Following a nanobody against a response regulatory domain

The surface this nanobody covers runs across helices and the neighboring strands of a response regulatory domain-containing protein from Sphingobacteriaceae. It mixes leucine, isoleucine and alanine side chains with polar and acidic ones. Nothing here is measured at the bench: all structures and binding effects are computed predictions.

Target sequence: MQKISILAVGTNEKIMATILRLINQNPQWQGDIALSSETARALLLSANYNLILLGSGSDESKIRLILKDLGQNIPVVLHYGGGSGLLLCEINEALKPSSI

Starting nanobody: QVQLQESGGGLVQAGGSLRLSCAASERTSGILAIGWFRQAPGREREFLAQISWLDDRTYYAESVKDRTTISRDNAKNTVYLEMNNLNADDTGIYFCAASEVASPRVYSLFAYWGQGTQVTVSS

A model of the two together, with the target as the first chain:
């Protein structure tokens, strides 16, 4: 059974550690952290992801350009604030398959 | 820039155990994992184990996971590798390395390397 892989990108280690812990609390999810767009590109080239989560300090336009350059159609969720409940809801909404 | 120094290598008898230490300089911003690799003569460098500095999760290569433990001390500046039931195939130079990612699936992103410590397993 394959876990859902989530790549979280942001520049604050403490915030990103919290996000990683929250993702990994779900046994069906697994997370990787990138502290820069260049590290995110390297991970996207080396592994498959179902979702990209952008946090504080991330460069949304650069991440979306990287995805386009790599031909990857991965949902992007912006999470610049709010509590853990909002984060988990945002992830679950983004992972829902398109109905049409 | 993080600096890494391995210690604990040397001659070990077959069937024995090793315990290697990796001393990291002060924690450098952006380093998320410390890993151990080894290189036998004439072979490619092989991933053994890593530990995440973010959440202390550990990951092991399948070939060694039944006899290998990676850990770190309370101060979080020293990472250890323990490996039991050694045989001649375990002979090589053991390296610790640091990465800006902590991922069980990506080993090619370790960018900072120690100088290595020789482990020799005798019969």
């Amino acid at each position: 059974m394959q876990k859902i892989s989530i790549l979280a990108v942001g520049t604050n280690e403490k915030i990103m550690a919290t996000i990683l812990r929250l993702i990994n609390q779900n046994p069906q999810w697994q997370g990787d952290i990138a502290l820069s767009s260049e590290t995110a590109r390297a991970l996207l080239l080396s592994a498959n992801y179902n979702l990209i989560l952008l946090g504080s300090g991330s460069d949304e336009s650069k991440i979306r350009l990287i995805l386009k350059d790599l031909g990857q159609n991965i949902p992007v969720v912006l999470h610049y604030g709010g509590g853990s409940g909002l984060l988990l809801c945002e992830i679950n909404e983004a992972l829902k398959p398109s109905s049409i | 820039q993080v600096q890494l120094q391995e210690s604990g290598g040397g001659l070990v008898q077959a069937g024995g155990s090793l315990r290697l230490s990796c001393a990291a300089s002060e924690r450098t911003s952006g380093i998320l994992a410390i890993g151990w690799f080894r290189q036998a003569p004439g072979r490619e460098r092989e991933f053994l184990a890593q530990i995440s500095w973010l959440d202390d999760r550990t990951y092991y290569a399948e070939s060694v996971k039944d006899r290998t433990t990676i850990s770190r001390d309370n101060a979080k500046n020293t990472v250890y590798l323990e490996m039991n039931n050694l045989n001649a195939d375990d002979t090589g130079i053991y390296f610790c390395a640091a990465s800006e990612v902590a991922s069980p699936r990506v080993y090619s992103l370790f960018a900072y390397w120690g100088q290595g410590t020789q482990v020799t397993v005798s019969s």

Residues are numbered sequentially along each chain, without an antibody numbering scheme. At the start, the binder's CDR1 loop meets target Glu13, Ile33 and Leu35, while CDR2 reaches Ala17, Asn24 and Ile33. CDR3 lies across target Gln30, Asp32 and the helix bearing Thr39, Ala42, Leu43 and Ser46. Each step makes substitutions in the parent sequence, the best design so far, and is judged against it.

Engineered into CDR1, Leu32Glu is predicted to loosen binding. The binder's leucine rests against target Ile33 and Leu35, whereas the glutamate variant cannot be placed reliably. Burying a charge against these oily side chains is probably costly, and the leucine stays.

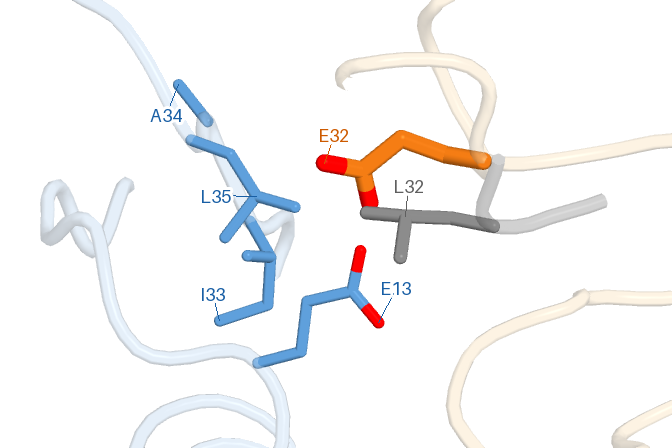
Leu32Glu near target Glu13, Ile33 and Leu35, with the old side chain gray, the new one orange and target residues blue. Here and below, any dashes link polar atoms that lie close in one sampled model; the description keeps to bonds found in a majority of the models.

The next step evaluates Ser29Thr in CDR1, and predicted binding matches the parent's. Both serine and threonine only graze target Glu13, so the extra methyl group seems to have little to do. The parent sequence stands.

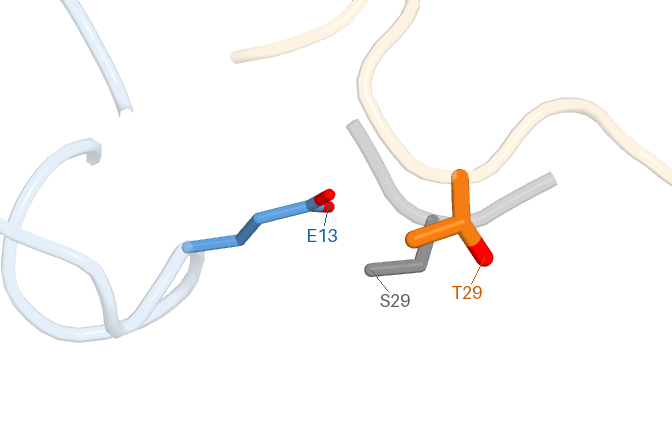
Ser29Thr beside target Glu13.

Carrying Leu109Gln in CDR3, the binder is expected to bind worse. Leucine lies against target Ala42 and Leu43, and with glutamine the binding geometry becomes uncertain. This nonpolar helix face likely offers an amide no hydrogen bonds to replace those it makes with water. Leucine is kept.

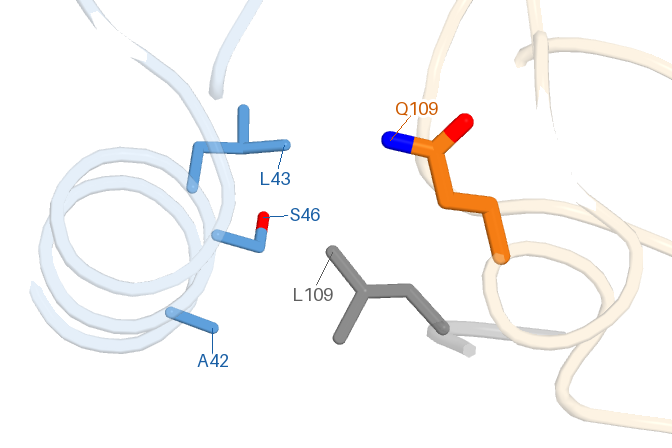
Leu109Gln with target Ala42, Leu43 and Ser46.

Here is the takeaway for Ala102Val in CDR3: predicted binding improves. Alanine only brushes target Asp32, but valine presses against target Ile33 and forms a backbone-to-backbone hydrogen bond with it. Valine suits extended backbones, which may help it pair with this strand. Elsewhere, binder Asp55 gains contact with target Leu20, though binder Arg105 loses its hydrogen bond to Gln30 and binder Arg57 nears the like-charged Lys3. Val102 joins the parent sequence.

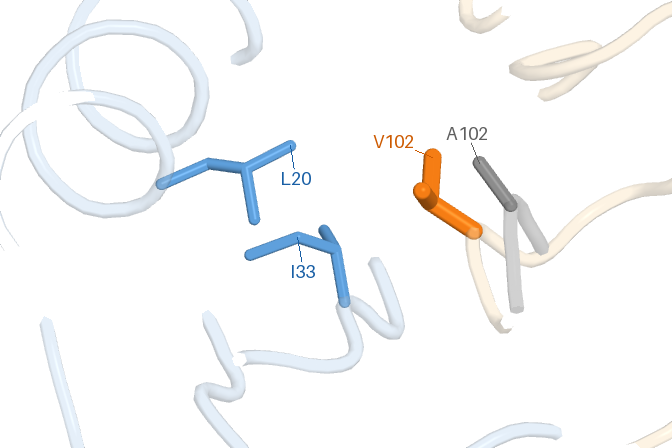
Ala102Val with target Leu20 and Ile33.

Introduced together, Leu32Gly + Ser108Ile loosen predicted binding sharply. In the parent, Leu32 covers target Ile33 and Leu35, while Ser108 in CDR3 skims target Ser46. The variant has no dependable fit. Stripping away the leucine side chain is a plausible cause, but the isoleucine may contribute too. Neither is kept.

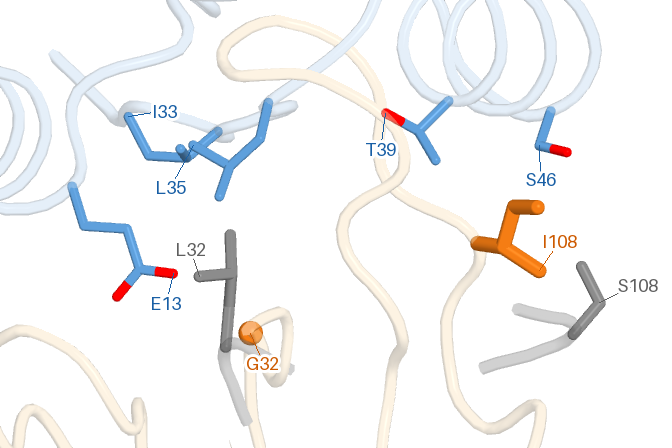
Leu32Gly + Ser108Ile laid onto the earlier design's pose, with target Glu13, Ile33, Leu35, Thr39 and Ser46.

With Ile34Val + Trp53Leu, in CDR1 and CDR2, the binder is modelled to bind more strongly. Neither position touches the target consistently before or after, so contacts do not explain the gain. The smaller side chains might let the loops settle differently, but their effects cannot be separated. Both pass into the parent sequence.

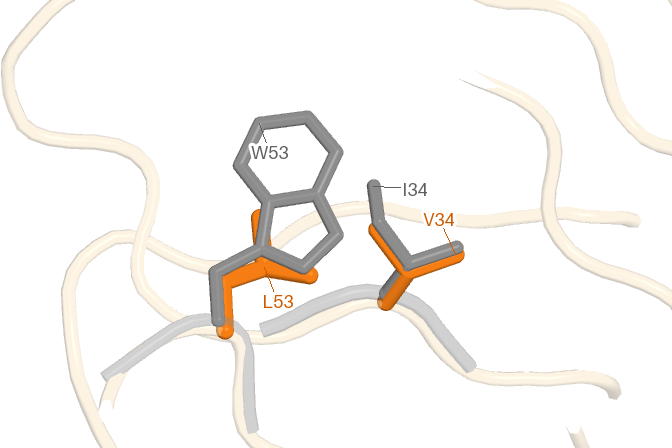
Ile34Val + Trp53Leu, with no target residue close enough to be drawn.

Carrying Leu54Tyr + Ser108Lys, the binder is predicted to bind far worse. Leu54 in CDR2 nestles among target Glu13, Ala17, Leu20 and Ile33, and Ser108 lies at the margin by target Ser46. No convincing complex emerges for the variant. Tyrosine may crowd the leucine's niche, although the new lysine could also be responsible. Both are dropped.

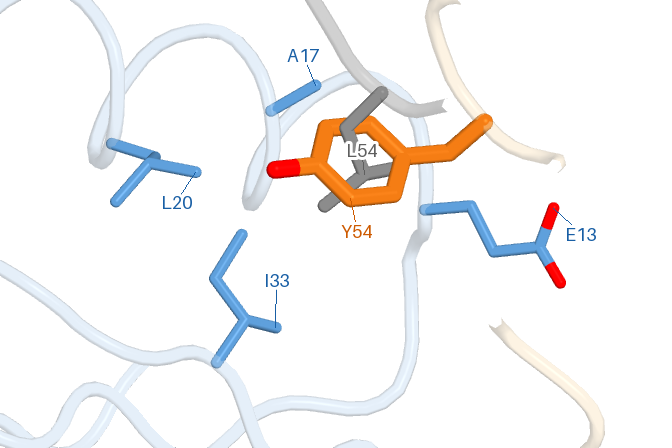
Leu54Tyr among target Glu13, Ala17, Leu20 and Ile33.

For Ser29Asp, computed binding holds steady. Serine's glancing contact with target Glu13 gives way to no lasting contact at all. As with threonine, the position seems too peripheral to matter much, even with an acid near an acid. Serine remains.

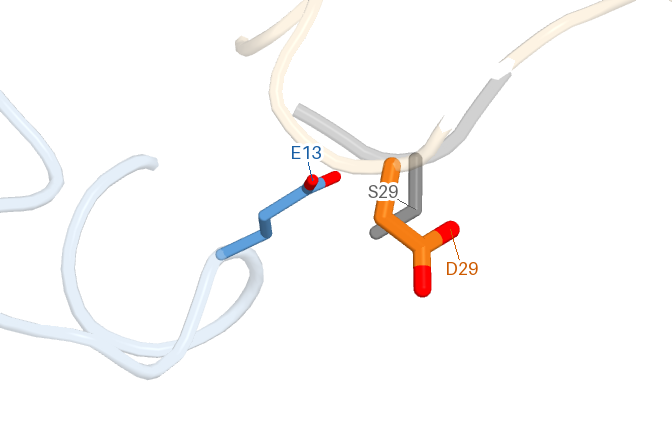
Ser29Asp near target Glu13.

Built into CDR3, Val101Asn greatly weakens predicted binding. Valine sits against target Thr39 and Leu43, while asparagine leaves the binder without a reliable placement. The two are similar in size, which suggests that this spot needs nonpolar character. Valine stays.

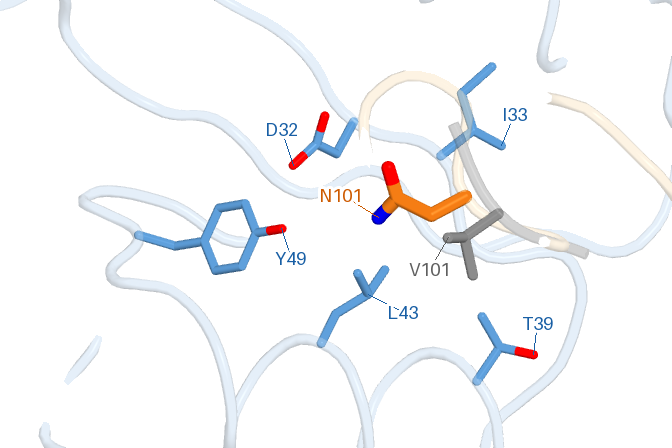
Val101Asn with target Asp32, Ile33, Thr39, Leu43 and Tyr49.

The next step tests Leu109Phe, and this binder is expected to bind more weakly. The ring keeps leucine's contacts with target Ala42 and Leu43 and adds Thr39, while binder Val102 gains target Leu20. These added contacts do not account for the loss. Taken with the glutamine result, it suggests that leucine's shape matters as well as its hydrophobicity, and leucine is retained.

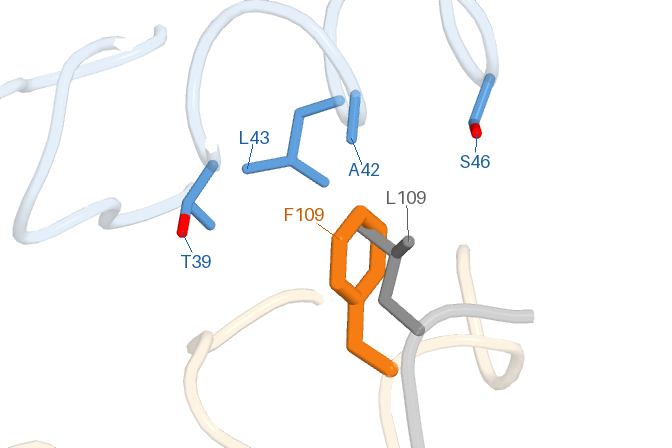
Leu109Phe against target Thr39, Ala42, Leu43 and Ser46.

Carrying Ser103Ile in CDR3, the binder fares far worse in predicted binding. Serine lies against target Asp32 and hydrogen-bonds to it, and the isoleucine variant finds no trustworthy position. A bulky hydrocarbon lacks the hydroxyl and probably crowds the carboxylate. The parent keeps serine.

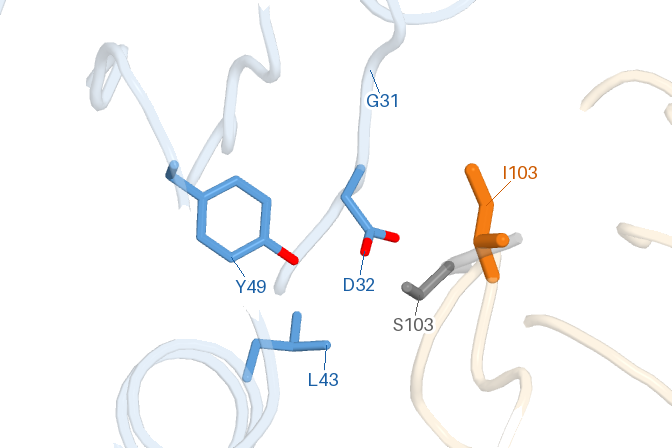
Ser103Ile with target Gly31, Asp32, Leu43 and Tyr49.

For Gly30Arg + Val102Pro, computed binding deteriorates severely. Both original residues hydrogen-bond through their backbones, Gly30 in CDR1 to target Glu13 and Val102 to target Ile33. The variant's binding mode is unresolved. Proline lacks a backbone amide hydrogen, and arginine may not fit where glycine does, so either could be at fault. Neither is carried forward.

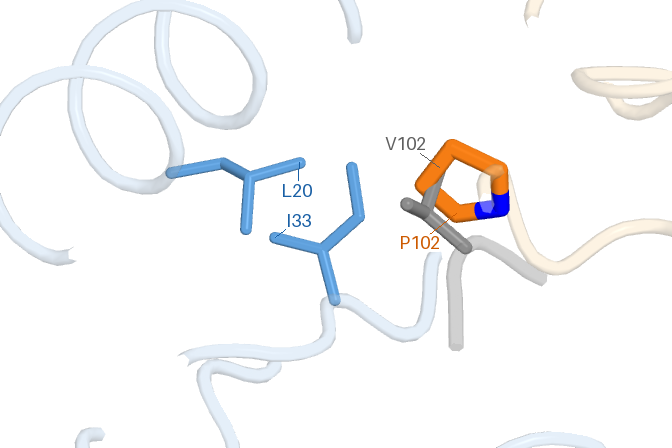
Val102Pro beside target Leu20 and Ile33.

Engineered into the parent, Ser108Thr preserves predicted binding. Threonine, like serine, hardly reaches target Ser46, and the loss of contact between binder Leu54 and target Glu13 has no evident cost. This edge position appears to tolerate a small change, but the parent stays as it is.

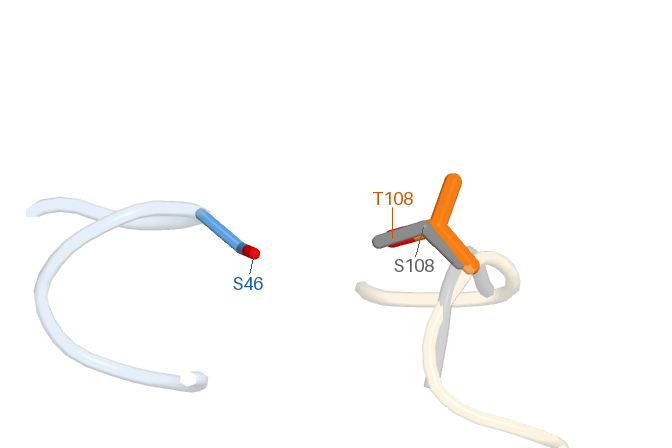
Ser108Thr near target Ser46.

Evaluated next is Tyr107His in CDR3, and this binder is predicted to bind more strongly. Neither ring makes sustained contact with the target, but binder Arg105 gains a hydrogen bond to the backbone of target Asn48. The benefit may therefore be indirect, through the shape of the loop. His107 enters the parent sequence.

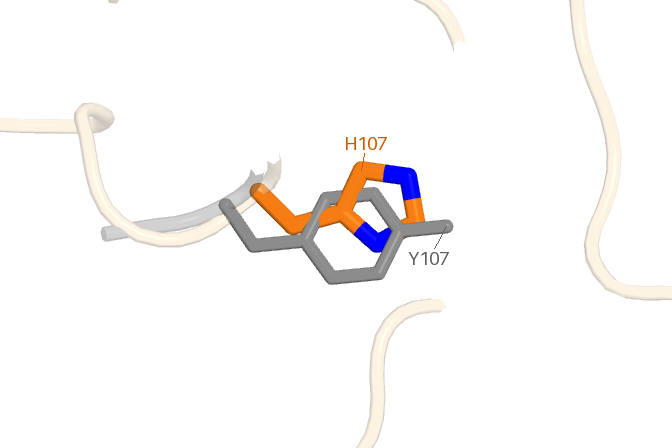
Tyr107His, with no target residue near enough to be drawn.

Carrying Val102Gly, the binder is expected to bind worse. Glycine keeps the backbone hydrogen bond to target Ile33 but loses valine's packing there. Binder Leu54 also loses target Glu13, Asp55 loses Leu20, and Arg105 loses a hydrogen bond to Ser5. The backbone bond apparently works best with a side chain to support it, and glycine is set aside.

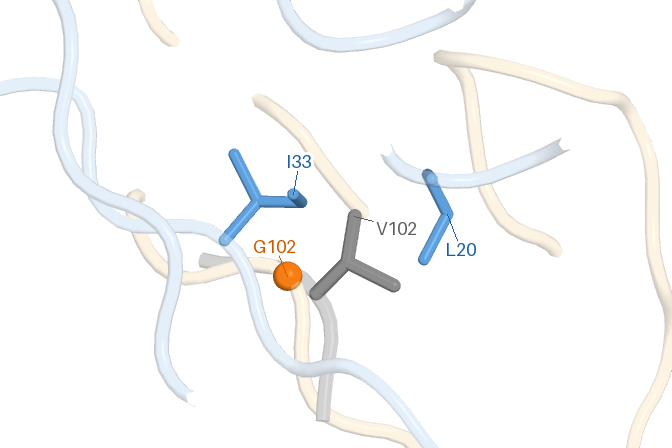
Val102Gly with target Leu20 and Ile33.

With Asp55Leu + Val106Leu, predicted binding deteriorates steeply. In the parent, Asp55 in CDR2 touches target Leu20, and Val106 in CDR3 fits against target Leu43 and Ser46. The variant cannot be positioned with any certainty. A longer side chain might overfill the valine's space, or losing the aspartate might disturb CDR2. Both are discarded.

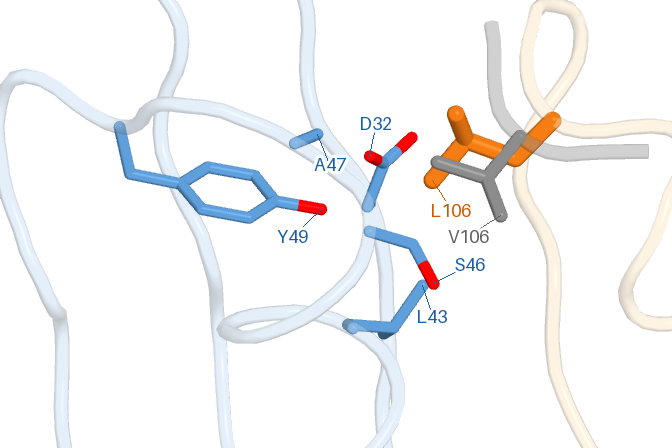
Val106Leu with target Asp32, Leu43, Ser46, Ala47 and Tyr49.

Placed in the parent, Val102Phe is predicted to tighten binding. Phenylalanine keeps valine's backbone hydrogen bond and packing with target Ile33 and also reaches target Leu20. Binder Asp55 gives up Leu20, and Leu54 gives up Glu13. The ring likely covers this hydrophobic patch more fully than glycine, alanine or valine can, and it is kept.

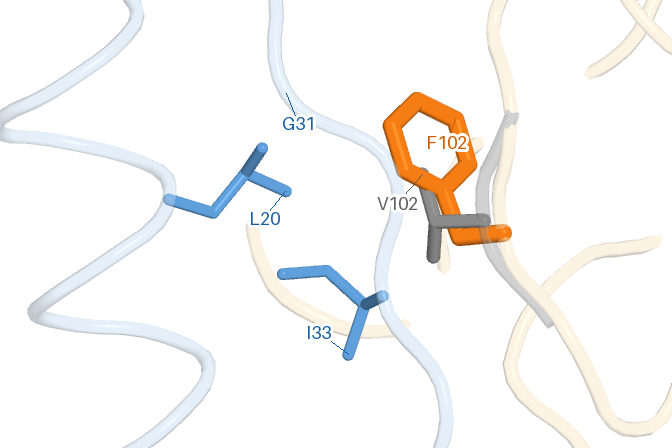
Val102Phe with target Leu20, Gly31 and Ile33.

The best design overall carries Ile34Val + Trp53Leu + Ala102Phe + Tyr107His. It is predicted to bind far better than the starting nanobody, with a confidently modelled interface.

Final nanobody: QVQLQESGGGLVQAGGSLRLSCAASERTSGILAVGWFRQAPGREREFLAQISLLDDRTYYAESVKDRTTISRDNAKNTVYLEMNNLNADDTGIYFCAASEVFSPRVHSLFAYWGQGTQVTVSS

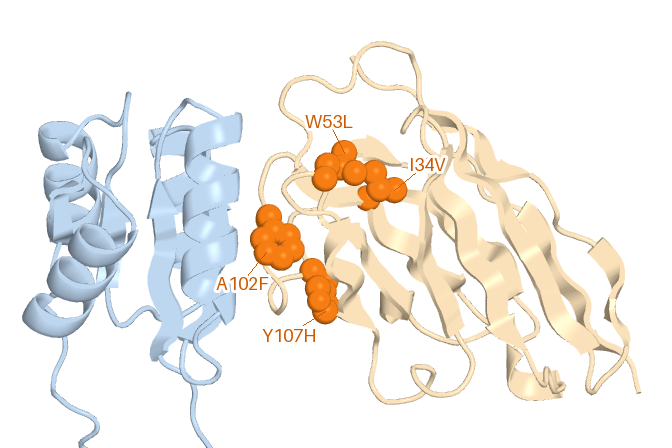
The final complex, with the target pale blue, the binder pale orange and side chains that differ from the start as orange spheres.

The predictions favor a binder that covers two nonpolar areas. Around target Leu20, Ile33 and Leu35, they favor leucine at binder position 32 and a large hydrophobic side chain at 102 whose backbone pairs with Ile33, with Leu54 alongside. On the helix bearing target Leu43, they favor the aliphatic Val101 and Leu109, with Val106 nearby. Target Asp32 is served by the binder's small, hydrogen-bonding Ser103 and a salt bridge from Arg105, while binder Gly30 bonds to target Glu13.

Binder position 29 tolerates small polar residues and 108 accepts threonine, while the Val34 and Leu53 pair and His107 appear to help indirectly. The predictions argue against charged or polar side chains at 32, 101 and 109, an aromatic ring at 109, hydrophobic bulk at 103 and glycine at 102. The substitutions tried at 30, 54, 55 and 106, and proline at 102, lose only in pairs, so they call for caution without being individually ruled out.